The target is a phage integrase family protein from Sphingobium, or possibly just one domain of it. The site is a mostly helical surface with flanking loops, where hydrophobic side chains lie among many basic ones.

Target sequence: MKRLPARVLAPADVRRLLDHTERHRHHLRNNAIVVLSFRAGLRACEIAGLTWPMALKTDGRIAEQLTVSKHIAKYGSGREIPIHADLKAALKLYHRSLGSPRDGPLILSERGGHMTPRSIVNWFHDSYAELGLRGCSSHSGRRTFITQSARMVSKTGGSLRDVQELAGHRALTTTERYIEGNRDAQRKLISLL

Starting 63-residue minibinder: MNKSEEAQILVDLFVDMLGDDFPNFDEEEFRDFISKLPFDFDEEELVEKFIETKFEYEKKYAR

Structure prediction before any mutation:
Amino acid sequence: MKRLPARVLAPADVRRLLDHTERHRHHLRNNAIVVLSFRAGLRACEIAGLTWPMALKTDGRIAEQLTVSKHIAKYGSGREIPIHADLKAALKLYHRSLGSPRDGPLILSERGGHMTPRSIVNWFHDSYAELGLRGCSSHSGRRTFITQSARMVSKTGGSLRDVQELAGHRALTTTERYIEGNRDAQRKLISLL
Amino acid sequence: MNKSEEAQILVDLFVDMLGDDFPNFDEEEFRDFISKLPFDFDEEELVEKFIETKFEYEKKYAR
């Protein structure tokens, strides 16, 4: 039986998904959702929970780091993720389209509150189905992010621990290793994606 | 970081990547995943850690 585990999407398929967002309603929001998934590795529930202060500097401009607070992170795995250039561009456009808010939900529903995790999951499902991309789901961006990061991290002077920190890992066995990661390696890793 | 610690982190990343699907993947699929990475691990050590991690996962989260 053929298995397609955690499918790492080829760049052409990621581009097809991004082009798909441009042809539909809420294109700036949905583009940001895709880039949060593929370039920051966020889970659907984390994307849904983001607020603007997590992505902004105190002066209201897009930050250099995305702060995923432990309150919204699955398993309490709060973390800081360097903002990829593509993510910065996507957030800048979307932020401006909303009138440059300083607070409140980052990913808005039509009704003005947070888009729900289920709505994000359903949006990915429908989008992948429309594009004919079998075996893909709202997890595919995170799976792509983790796989690519693991492939490249040795080139940054970092280690798999840096990938683990960026991914917001919850240890399944023994977990007495809260060691601060290599911030410079993490910035370099993101820049290589 | 020592090799044993790195090996466990790699297994944990495989679990994080798969989320709720993790229990459906066996050691053959794990071997395929690690074959695509640039790290020089002892494959049998990694498989042993995968088996241990899957057992602990099933104790904690599966019925």

All structures and binding effects here were computational predictions, with no experimental measurement behind them. A script chose the substitutions, and each design was built on and compared with the best one so far, called the reference. Substitution positions always refer to the binder.

The first design combined Q to L at position 8, F to S at 25 and E to D at 29, and it ranked about level with the start, which remained the reference. Binder S25 gave up the phenyl ring's contact with target R3 and P5, while D29 formed a salt bridge with target K2, so loss and gain may have cancelled. Binder L8 made no lasting contact.

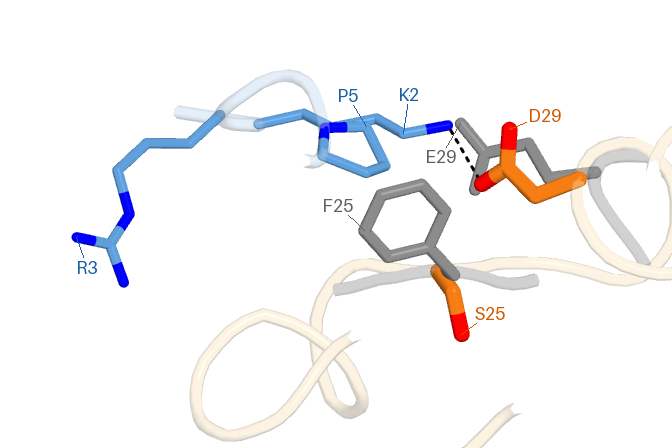
E to D at 29 and F to S at 25 near target K2, R3 and P5, with old side chains gray, new ones orange and target residues blue. Each close-up shows one of several predicted models, with close polar atoms joined by dashes; the text counts only contacts that most of the models share.

E to D at position 29, F to W at 33 and K to Q at 36, all in the second helix, ranked far better and became the reference. Binder W33 hydrogen-bonded to target T147 and Q36 to target R151, where the old residues had only grazed them. Indole offers a donor that phenyl lacks, and glutamine removes a positive charge beside an arginine. Both plausibly helped, though neither was isolated. Binder D29 still only brushed target R3.

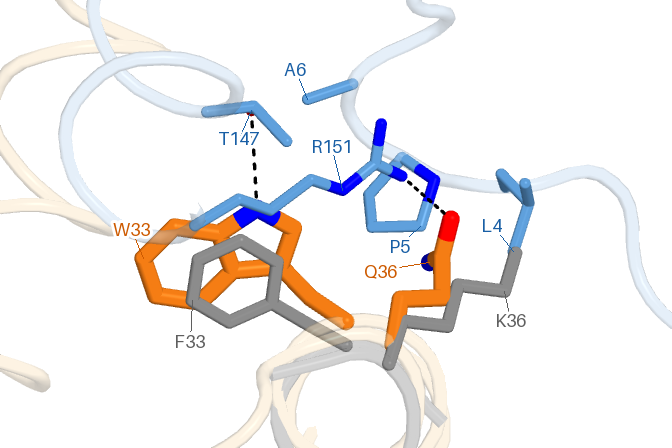
K to Q at 36 and F to W at 33, with target T147 and R151.

The calculation disfavored D to A at position 16, D to E at 21 and F to L at 25. In the reference, binder D16 on the first helix formed salt bridges with target R43 and R142. Alanine made a backbone hydrogen bond to R142 but could not pair with either charge, the likeliest cost. Binder L25 still lay against target P5, and E21 made only glancing contacts.

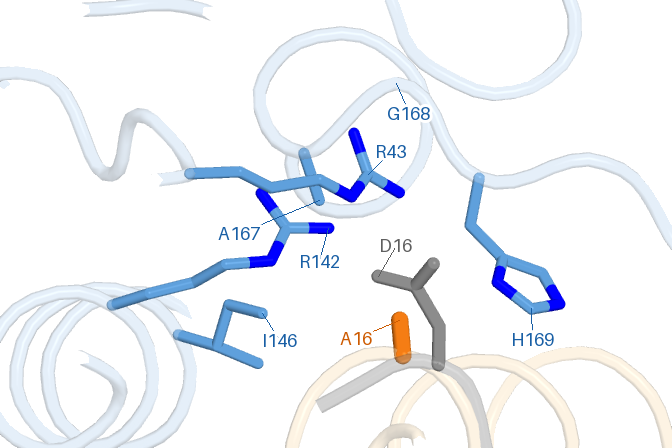
D to A at 16, with target R43, R142 and H169.

M to E at position 17, D to E at 29 and D to T at 42 ranked far worse, and the complex could not be modelled reliably. Binder M17 had rested against target R143 and I146, so a carboxylate was probably unwelcome beside the isoleucine. The other two positions had made little or no contact.

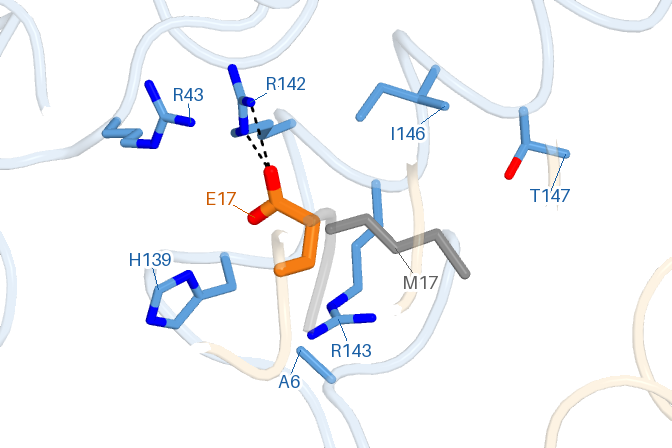
M to E at 17, with target R143 and I146.

With E to M at position 6, L to W at 18 and F to Y at 39, the design ranked worse. Binder M6 reached target L160, W18 met target A6 and R143, and Y39 added a hydrogen bond to the backbone of target A150. These added contacts did not explain the decline.

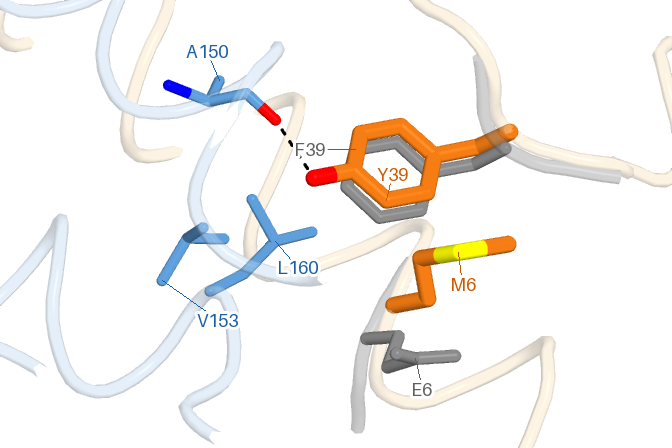
F to Y at 39 and E to M at 6, with target A150, V153 and L160.

L to A at position 13, L to W at 18 and K to H at 60 were strongly disfavored. Binder L13 had nestled against target I146, V163 and Q164, whereas alanine touched target H169 instead, and the binder shifted. Losing that hydrophobic bulk probably mattered, although W18, lying against target P5, A6 and R143, may have contributed.

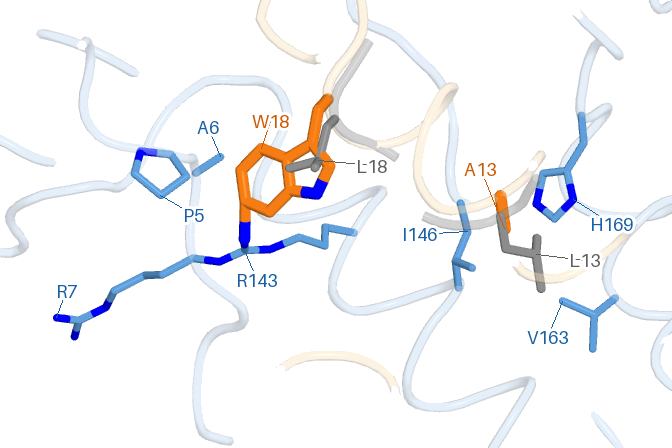
L to A at 13 and L to W at 18, with target P5, R143, I146 and V163.

Combining D to A at position 20, L to N at 37 and F to I at 39 gave a far worse ranking. Each removed something. Binder A20 lost the salt bridge to target K74, polar N37 only skimmed target A150, and I39 no longer covered target A150 and L160 as the ring had. The cost could not be apportioned.

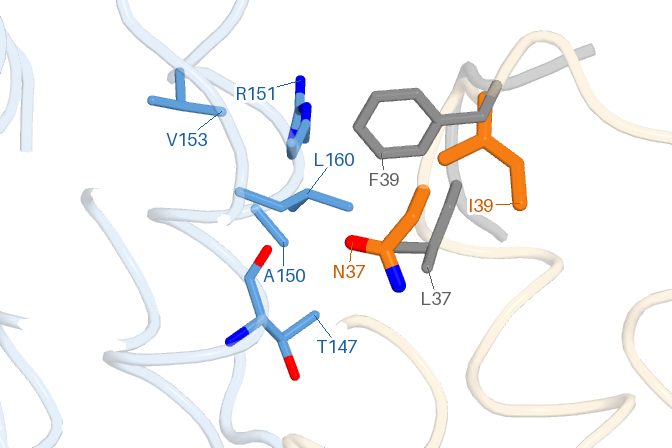
L to N at 37 and F to I at 39, with target A150, R151 and L160.

L to K at position 10, L to G at 13 and L to F at 37 also ranked far worse, leaving the binder's placement uncertain. These leucines had contacted target L160, the I146 and V163 patch, and A150, respectively. Lysine brought charge to a nonpolar contact, while glycine removed a side chain and probably destabilized the first helix.

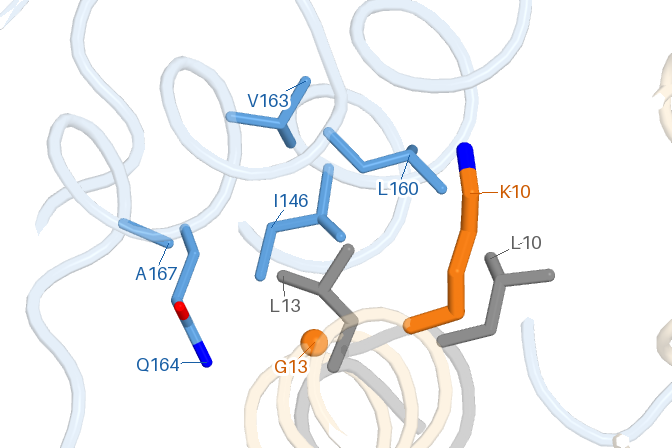
L to G at 13 and L to K at 10, laid onto the reference pose, with target I146, L160 and V163.

The calculation strongly disfavored I to D at position 9, D to W at 16 and F to M at 39, and found no dependable binding geometry. Binder I9 had lain against target L160, R161 and Q164. The substitutions put an acid beside that leucine and a bulky ring where an acid had paired with target R43 and R142, plausibly mismatching both places.

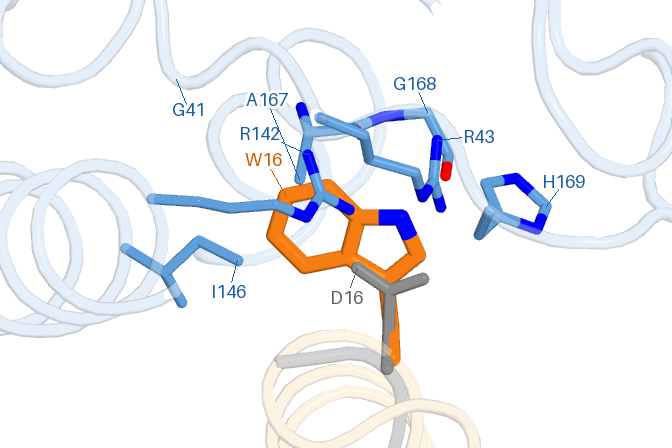
D to W at 16, laid onto the reference pose, with target R43, R142 and H169.

E to Q at position 5, L to H at 10 and F to Y at 41 ranked worse. Neutral binder Q5 lost the salt bridge to target R161. Binder H10 still met target L160, though with a more polar surface, and Y41 lost a faint contact with it.

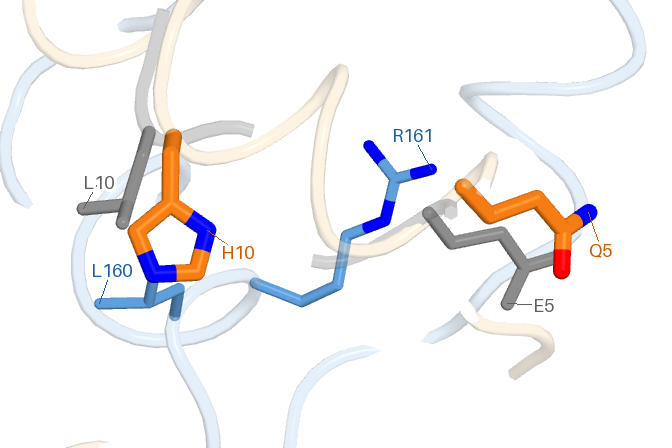
L to H at 10 and E to Q at 5, with target L160 and R161.

F to L at position 14, L to A at 18 and D to P at 26 were disfavored. Positions 14 and 26 had no stable target contact before or after, and binder A18 made a backbone hydrogen bond to target R143. Binder F39 lost touch with target A150, so an indirect effect on the fold was possible.

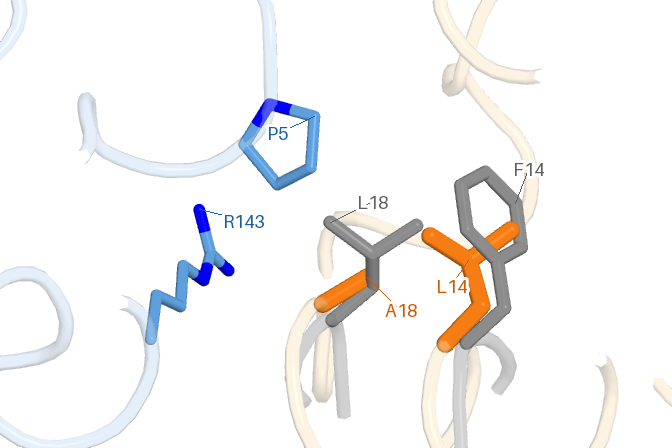
L to A at 18 and F to L at 14, with target P5 and R143.

V to A at position 11, D to E at 21 and K to Q at 60 ranked better, and all were carried into the new reference. The longer binder E21 settled against target H139, which aspartate had hardly reached. Binder Q60, in the third helix, removed a positive charge near target R170, while A11 stayed off the interface. Reach and reduced repulsion were plausible reasons, but E21 and the loss of K60 had each appeared in a lower-ranking design, so neither could take sole credit.

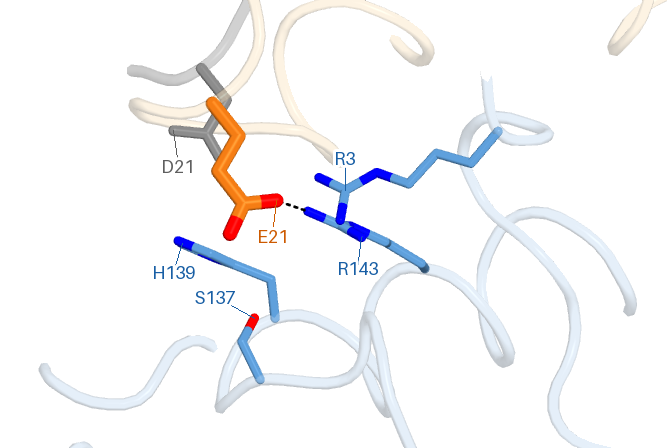
D to E at 21, with target S137, H139 and R143.

Against this reference, S to E at position 4, D to A at 16 and M to A at 17 ranked far worse. Binder A16 again forfeited the salt bridges to target R43 and R142, and A17 touched target R143 and I146 with much less side chain. Binder E4 made no contact, while E28 and D29 lost their pairing with target K2.

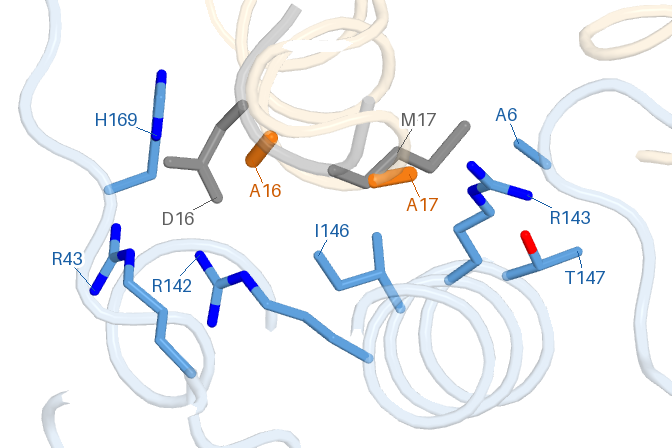
M to A at 17 and D to A at 16, with target R43, R142, R143 and I146.

F to L at position 25, L to K at 37 and Y to R at 57 were heavily disfavored, with no trustworthy model of the complex. Binder L37 had sat on target A150, so lysine there would bring positive charge to a nonpolar spot next to target R151. Binder R57 added another cation toward a basic surface.

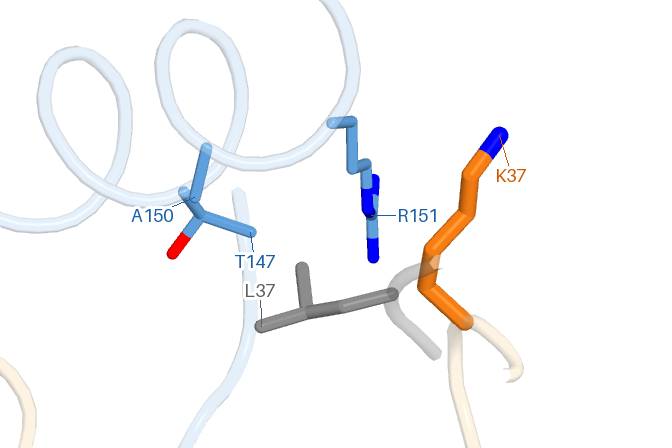
L to K at 37, with target T147, A150 and R151.

D to A at position 16, M to A at 17 and F to L at 25 produced a far worse ranking. Binder L25 moved from target P5 to R3, and new contacts with target K74 and Y75 did not compensate. The same alanine pair had now fallen far in two designs, suggesting that D16's charge, M17's bulk or both mattered.

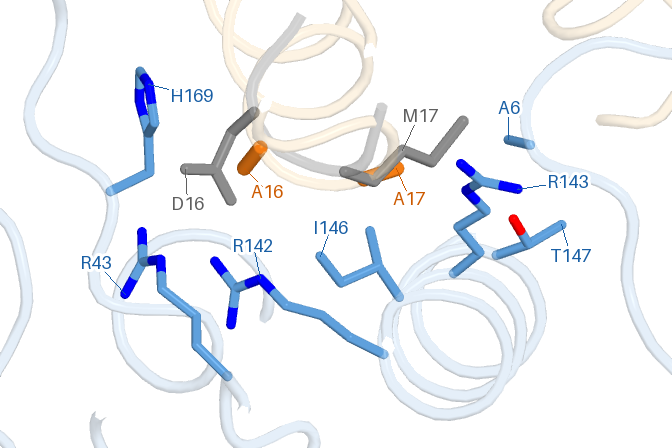
M to A at 17 and D to A at 16, with target R43, R142, R143 and I146.

L to R at position 18, F to W at 25 and D to N at 32 ranked far worse. Binder R18 brought like charge near target R143, and W25 lost the contact with target P5. Binder N32 touched nothing steadily, but removing an acid may have reduced attraction to this basic site.

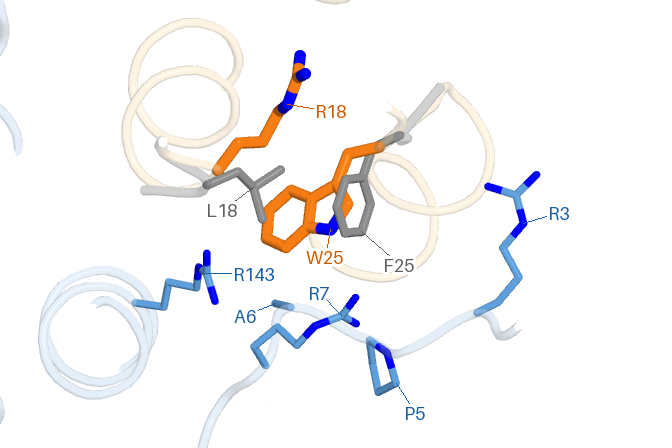
L to R at 18 and F to W at 25, with target P5 and R143.

The calculation disfavored I to L at position 9, F to W at 39 and Y to W at 61. Binder L9 lost contact with target Q164, and W61 lost tyrosine's hydrogen bond to target Y75. Binder W39 reached target V153, but D16's salt bridges disappeared, hinting that these conservative changes had disturbed the fit.

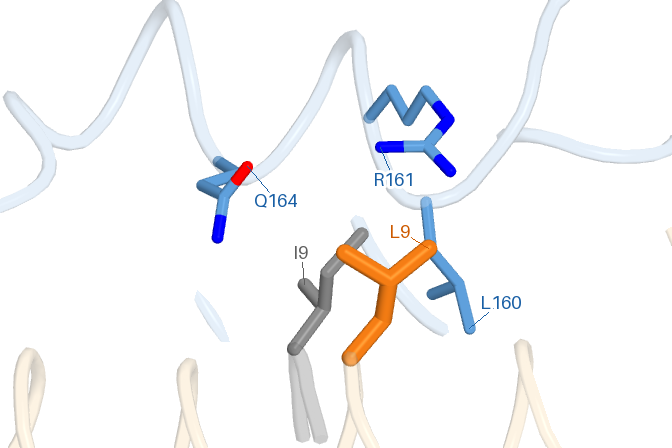
I to L at 9, with target L160, R161 and Q164.

Q to E at position 36, P to L at 38 and E to Y at 56 ranked far worse and yielded no credible docked arrangement. Binder Q36 had hydrogen-bonded to target R151, and P38 had leaned on it. Glutamate might seem to suit an arginine, but losing proline could have reshaped the loop. Binder E56 had only brushed target L172 and T173, and the cause remained unresolved.

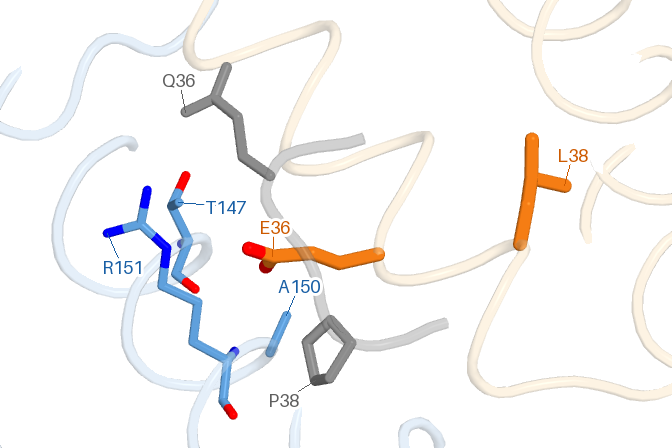
Q to E at 36 and P to L at 38, laid onto the reference pose, with target T147, A150 and R151.

The best design overall carried A11, E21, D29, W33, Q36 and Q60. It ranked far better than the start, and its interface was predicted with confidence.

Final sequence: MNKSEEAQILADLFVDMLGDEFPNFDEEDFRDWISQLPFDFDEEELVEKFIETKFEYEKQYAR

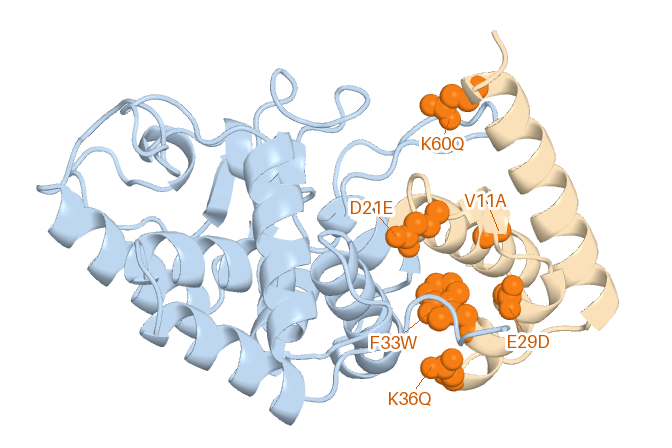
The final complex, with the target pale blue, the binder pale orange and side chains that differ from the start as orange spheres.

Since substitutions came in groups, the lessons for single positions were inferences. The predictions favored a hydrophobic core to the interface, with binder I9, L10, L13 and M17 along target L160 and I146, and binder L37 and F39 over target A150 and L160. Around it, they favored an acid at binder position 16 for target R43 and R142, and acids at 26, 28 and 29 near target K2. They also favored a donor-bearing ring at 33 for target T147, a neutral amide at 36 for target R151, glutamate at 21 against target H139 and no positive charge at 60. What they disfavored was shrinking or charging the hydrophobic residues, replacing D16 or F39, and adding cations that face this basic surface.